The target is a bacterial DUF4926 domain-containing protein, and the sequence shown may be just one domain of it.

Target sequence: MQTPASNIEFAICITAEEGGDLEVCKLYQVLPDAEAQEVGCLRVIDESGEDYLYPENHFVIIKLPETVQVQLLAVRP

The site is largely hydrophobic. It takes in strand residues such as Ile12, Cys25, Leu27 and Phe59 through Ile62, loop residues such as Ile14 and Val24, and helical residues including Asn57, Val68, Leu72 and Val75. The binder was a 70-residue minibinder that lay against this surface with two helices.

Starting binder: HIKLSKKERRLIKIRKLLIIYIEVYKALKEQLEEWEEEEDENRDYKISRTKKALKFIKKEIEILREMLNQ

All the structures and effects on binding described here came from a structure prediction model, and none from a laboratory experiment. Each candidate was built on the best design so far, called the reference, and compared with it. Edits were carried forward only when a candidate became the new reference.

## Candidate 1: positions 28 and 53

Changing leucine 28 to isoleucine and alanine 53 to glycine sharply decreased predicted affinity. In the reference, Leu28 in the binder's first helix lay against target Ile12 and Ile62, while Ala53 in the second helix also met Ile12. The candidate could not be placed reliably on the target. Glycine removes a methyl group and tends to loosen helices, and isoleucine branches closer to the backbone than leucine, so either edit may have spoiled the fit.

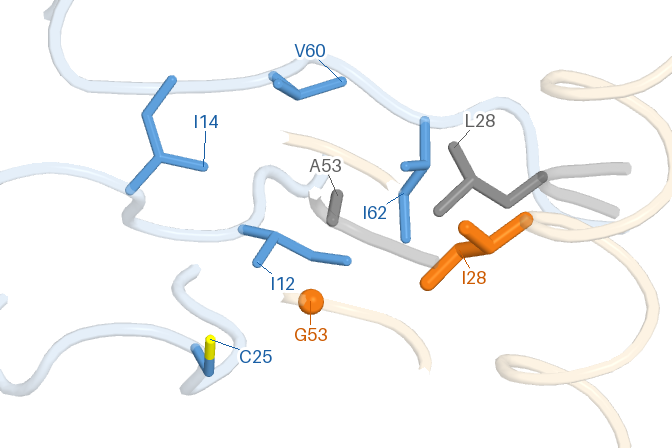
Leucine 28 to isoleucine and alanine 53 to glycine near target Ile12, Val60 and Ile62, with old side chains gray, new ones orange and target residues blue. Only one of the repeated predictions is pictured each time, with dashes for its possible hydrogen bonds; some don't hold up in repeat predictions, and the text doesn't count them.

## Candidate 2: position 21

With tyrosine 21 to phenylalanine as the only edit, predicted affinity decreased steeply. Tyr21, in the first helix, had hydrogen bonded to the backbone of target Cys25, and the model found no dependable binding arrangement for its replacement. Phenylalanine keeps the ring and lacks only the hydroxyl, which suggests that this bond helped fix the binder in place.

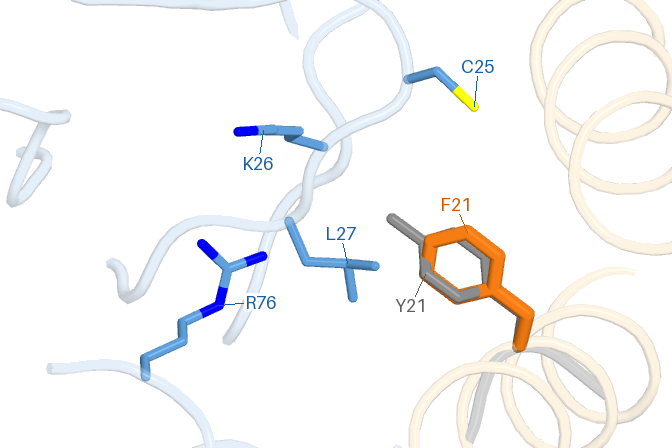
Tyrosine 21 to phenylalanine beside target Cys25, Lys26 and Leu27.

## Candidate 3: positions 31 and 49

Glutamine 31 to methionine, together with arginine 49 to lysine, left predicted affinity about the same. Met31 kept the first helix's contact with target Ile62 but gave up glutamine's hydrogen bonds to the Ile61 and Lys63 backbone. On the second helix, Lys49 still met target Ile14, traded Asn57 for Val60 and hydrogen bonded to the Phe59 backbone. Binder Lys52 also reached Ile14. Gains may have offset losses, and the starting design remained the reference.

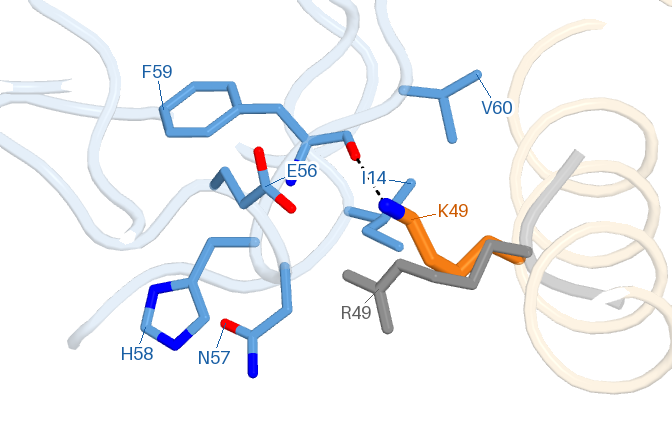
Arginine 49 to lysine among target Ile14, Asn57, Phe59 and Val60.

## Candidate 4: position 13

The edit lysine 13 to methionine increased predicted affinity. Lys13, in the first helix, had made no lasting contact with the target, whereas Met13 settled against target Val75. Methionine is about as long and flexible as lysine but uncharged, so it probably extended the hydrophobic cover that binder Leu17 and Ile20 already gave this valine. The candidate became the reference.

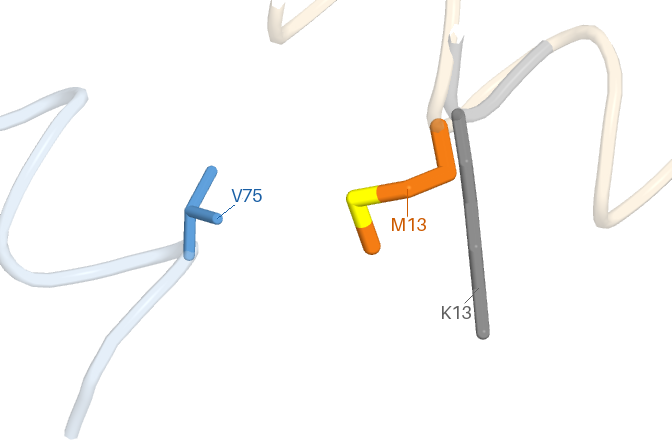
Lysine 13 to methionine next to target Val75.

## Candidate 5: positions 27, 49 and 64

Predicted affinity increased when alanine 27 to valine, arginine 49 to lysine and leucine 64 to tryptophan were combined. In the first helix, Ala27 had met only target Ile62, while the larger Val27 also reached Leu64 and Pro65. Lys49 kept arginine's contacts with target Ile14 and Asn57 and its hydrogen bond to the Phe59 backbone, but not the one to Asn57. Binder position 64 had no stable target contact in either form.

Elsewhere, binder Trp35, Tyr45 and Ile57 picked up target Val60, Asn57 and Cys25 respectively, and binder Leu28 lost Ile12. Fuller packing by valine is a plausible explanation, though no edit was tested alone. All three were carried forward.

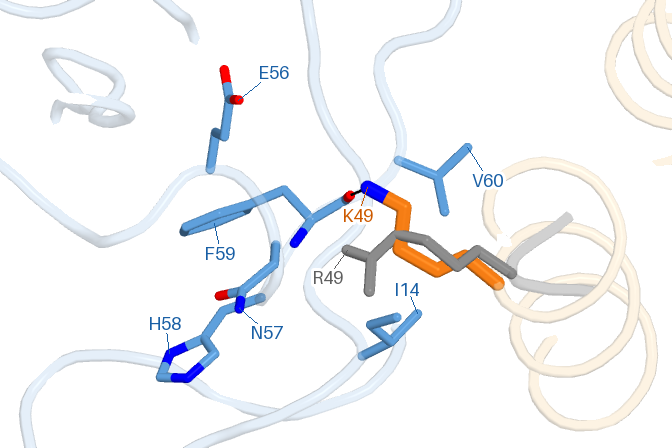
Arginine 49 to lysine, with target Ile14, Glu56, Asn57 and Phe59 nearby.

## Candidate 6: positions 6 and 24

Lysine 6 to proline and valine 24 to threonine together decreased predicted affinity. Both sat in the first helix, with position 6 making no regular target contact before or after. Val24 had rested on target Leu27, but Thr24 faced Ile62 and Leu64 instead. Binder Ile20 lost target Val75, although Tyr21 gained a hydrogen bond to the Leu27 backbone and Leu28 regained Ile12. A hydroxyl among hydrophobic neighbors may have been costly, or proline may have disturbed the helix.

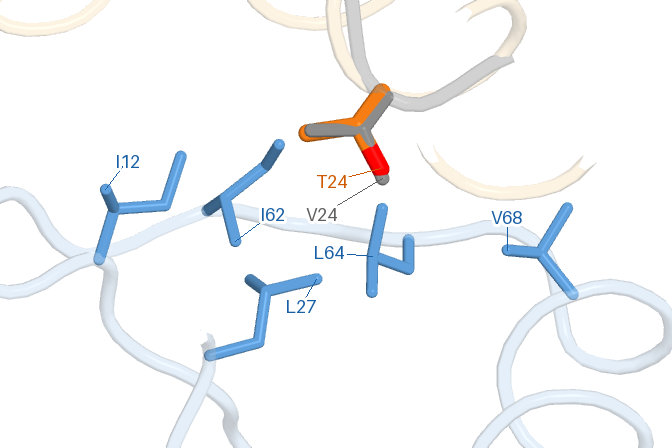
Valine 24 to threonine among target Leu27, Ile62 and Leu64.

## Candidate 7: positions 56 and 60

Pairing phenylalanine 56 to leucine with glutamate 60 to glutamine brought an increase in predicted affinity. Both second-helix positions kept their partners: target Ile14, Val24 and Cys25 for Leu56, and Cys25 for Gln60. Binder Ile57 lost its contact with Cys25, so added contacts did not explain the gain. Leucine may have fitted more easily, or a neutral amide may have suited this nonpolar patch better than a charge. Both edits entered the reference.

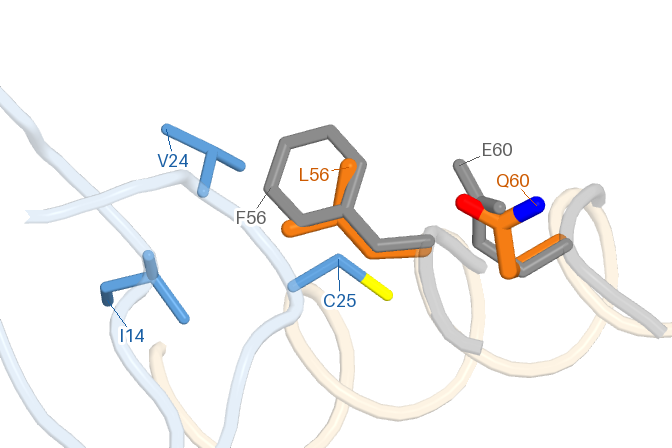
Phenylalanine 56 to leucine and glutamate 60 to glutamine beside target Ile14, Val24 and Cys25.

## Candidate 8: positions 23 and 42

After glutamate 23 to alanine and asparagine 42 to methionine, predicted affinity was essentially unchanged. Glu23 in the first helix had leaned on target Val68, which the short alanine only grazed. Binder position 42, in a loop, stayed clear of the target, and binder Trp35 lost Val60. Neither weakened contact seemed to matter much, and the reference stood.

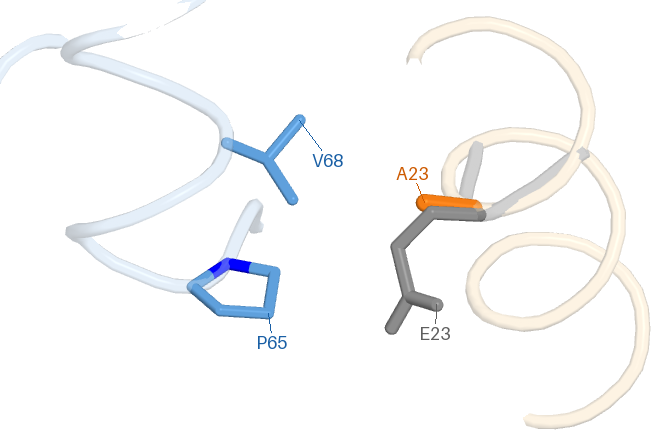
Glutamate 23 to alanine near target Pro65 and Val68.

## Candidate 9: positions 21 and 53

Tyrosine 21 to leucine and alanine 53 to leucine produced a large decrease in predicted affinity. In the reference, Tyr21 bonded to the target's Cys25 backbone and lay against Leu27, while Ala53 sat against Val60. No trustworthy complex emerged for the candidate. Losing the hydroxyl could have been enough, judging from candidate 2, but a larger residue at binder position 53 may also have crowded the interface.

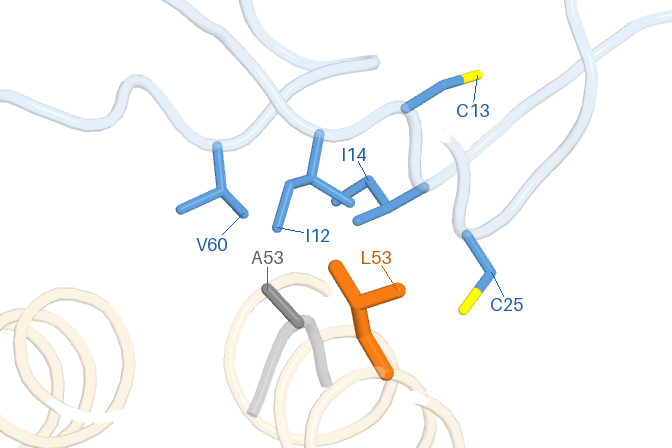
Alanine 53 to leucine facing target Ile12, Ile14 and Val60.

## Candidate 10: positions 53 and 56

For alanine 53 to phenylalanine with leucine 56 to glutamine, predicted affinity decreased greatly. Ala53 had been against target Val60, and Leu56 against Ile14, Val24 and Cys25; the candidate's placement was too uncertain to assign new contacts. A bulky ring may not have fitted where a methyl had been, and a polar amide seems a poor match for the hydrophobic patch. Their separate costs remained unknown.

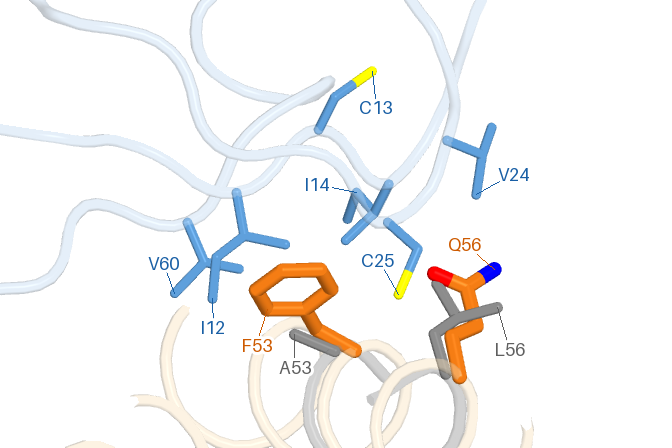
Alanine 53 to phenylalanine and leucine 56 to glutamine, overlaid on the reference's pose near target Ile14, Val24, Cys25 and Val60.

## Candidate 11: positions 31, 50 and 56

Combining glutamine 31 to phenylalanine, threonine 50 to valine and leucine 56 to methionine strongly decreased predicted affinity. Phe31 lost glutamine's contact with target Ile62 and its backbone bonds to Ile61 and Lys63, and merely brushed Ile61. On the second helix, Val50 was as marginal against target Val60 as threonine had been, and Met56 kept leucine's partners.

The first helix also changed contacts: binder Ile20 lost target Val75, Val27 lost Leu64, and Val24 swapped Leu27 for Leu64. Since candidate 3 had tolerated losing the same hydrogen bonds, the rigid ring may have displaced this helix, although the other edits could have contributed.

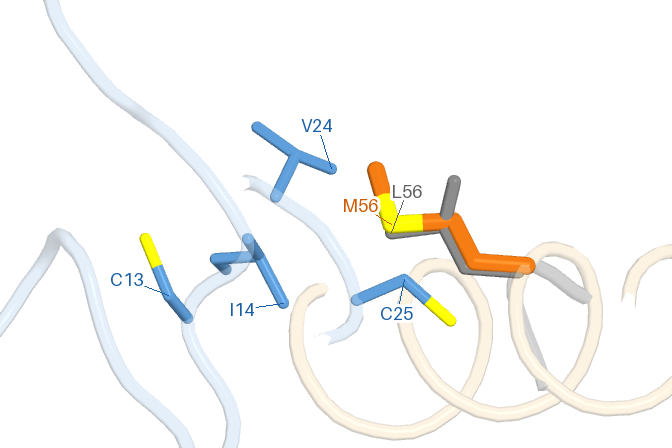
Leucine 56 to methionine against target Ile14, Val24 and Cys25.

## Candidate 12: positions 23 and 59

Glutamate 23 to alanine and lysine 59 to aspartate made no appreciable difference to predicted affinity. As before, Ala23 scarcely reached target Val68, and binder Trp35 let go of Val60. Binder position 59, in the second helix, did not engage the target with either charge. This again suggested that Glu23 contributed little.

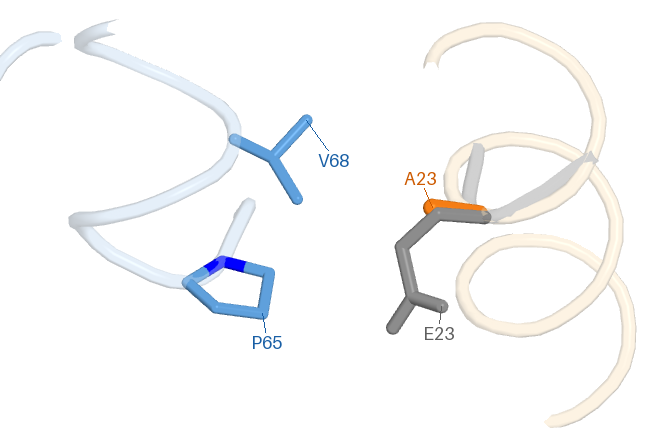
Glutamate 23 to alanine alongside target Pro65 and Val68.

## Candidate 13: positions 49, 50 and 56

With lysine 49 to arginine, threonine 50 to tyrosine and leucine 56 to phenylalanine, predicted affinity held about level. Arg49 kept target Ile14 and Asn57 but moved the backbone hydrogen bond from Phe59 to Asn57. Tyr50 made firmer contact with target Val60 and bonded to the Ile61 backbone, while Phe56 covered the same patch as leucine. Binder Val24 and Leu28 gained target Ile62 and Ile12 respectively, and Trp35 lost Val60. The richer interface brought no net benefit, perhaps because undoing earlier edits offset it, and the reference stayed.

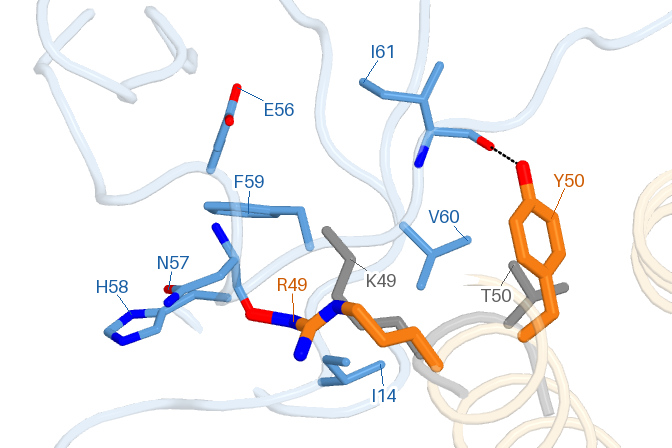
Lysine 49 to arginine and threonine 50 to tyrosine near target Asn57, Phe59, Val60 and Ile61.

## Candidate 14: positions 38 and 57

An increase in predicted affinity followed glutamate 38 to serine and isoleucine 57 to valine. Binder position 38, in a loop, had no persistent target contact either way, and Val57 in the second helix skimmed target Ile12 and Cys25 just as isoleucine had. The changes appeared elsewhere. Binder Lys49 gained a salt bridge with target Glu56 and a contact with Val60, while binder Val24 lost Leu27 and Val27 lost Leu64 and Pro65. The binder may have settled into a position that favored the charge pair, but the edited residues' own contacts did not explain it. Both edits were kept.

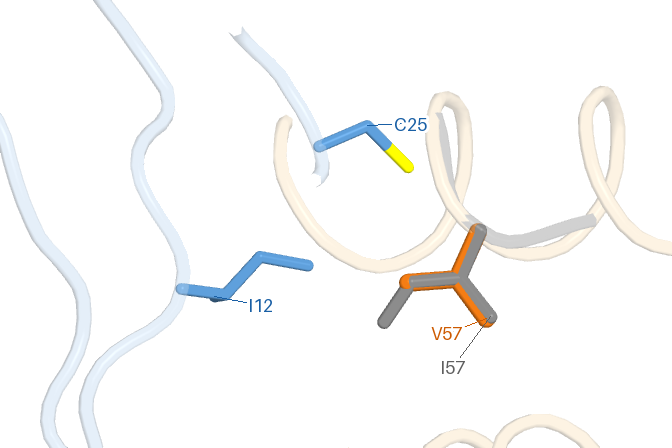
Isoleucine 57 to valine near target Ile12 and Cys25.

## Candidate 15: positions 5, 29 and 42

Serine 5 to threonine, lysine 29 to glutamine and asparagine 42 to methionine left predicted affinity roughly where it was. Binder positions 5 and 42 lay in loops and 29 in the first helix, and none held a target contact before or after. Binder Lys49 slipped away from target Asn57 at no evident cost. The edits were not adopted.

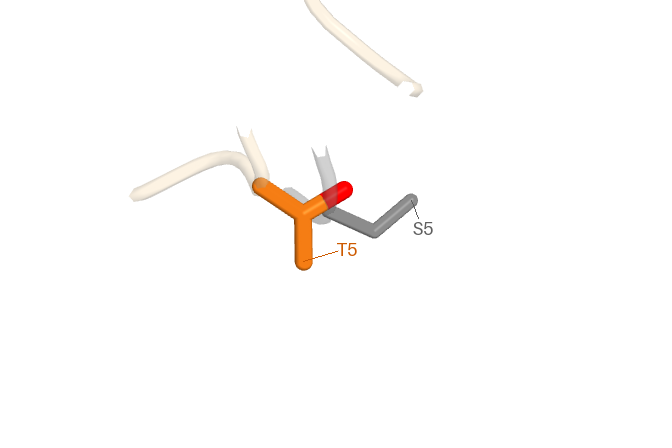
Serine 5 to threonine, with no target residue close enough to draw.

## Candidate 16: position 59

On its own, lysine 59 to aspartate had little effect on predicted affinity. Neither side chain made sustained contact with the target, which probably explains why reversing the charge went unnoticed, in line with candidate 12. The reference was retained.

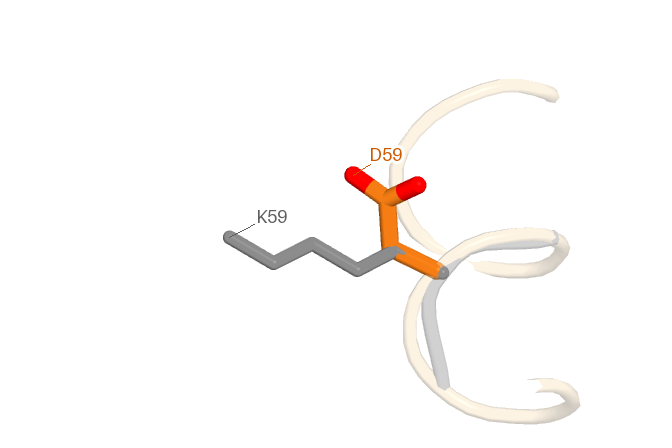
Lysine 59 to aspartate, with no target residue within drawing range.

## The resulting design

Candidate 14 was the best overall, with a confidently modelled interface and far higher predicted affinity than the start. It carried the new binder residues Met13, Val27, Ser38, Lys49, Leu56, Val57, Gln60 and Trp64.

Final binder: HIKLSKKERRLIMIRKLLIIYIEVYKVLKEQLEEWEESEDENRDYKISKTKKALKLVKKQIEIWREMLNQ

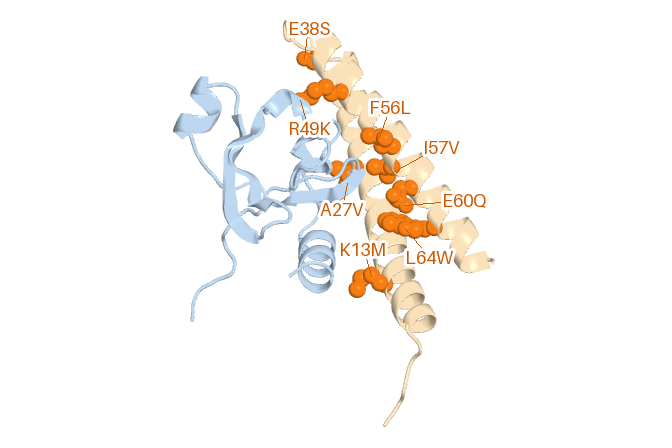
The final complex, with the target pale blue, the binder pale orange and the side chains that differ from the start as orange spheres.

## What the target wants

The predictions favored hydrophobic packing secured by hydrogen bonds to the target's backbone. On the binder's first helix, that meant Met13, Leu17 and Ile20 along the target's Gln71 to Val75 stretch, and Val27 and Leu28 against target Ile62. The clearest single-edit evidence supported methionine at binder position 13 and tyrosine at 21, where it could bond to the target's Cys25 backbone. Binder Gln31 added bonds at target Ile61 and Lys63, though a candidate with methionine there held its own.

On the second helix, the predictions favored a long positive side chain at 49, with lysine reaching target Glu56 and the Phe59 backbone. They also favored alanine at 53 against target Val60, leucine or phenylalanine at 56 over target Ile14, Val24 and Cys25, and possibly neutral glutamine at 60. Binder positions 5, 23, 29, 42 and 59 appeared tolerant.

The change most clearly disfavored was removing the Tyr21 hydroxyl. Glycine or bulky residues at binder position 53, isoleucine at 28, phenylalanine at 31, threonine at 24, and glutamine or methionine at 56 also accompanied lower predicted affinity, but always alongside other edits, so each is a weaker warning.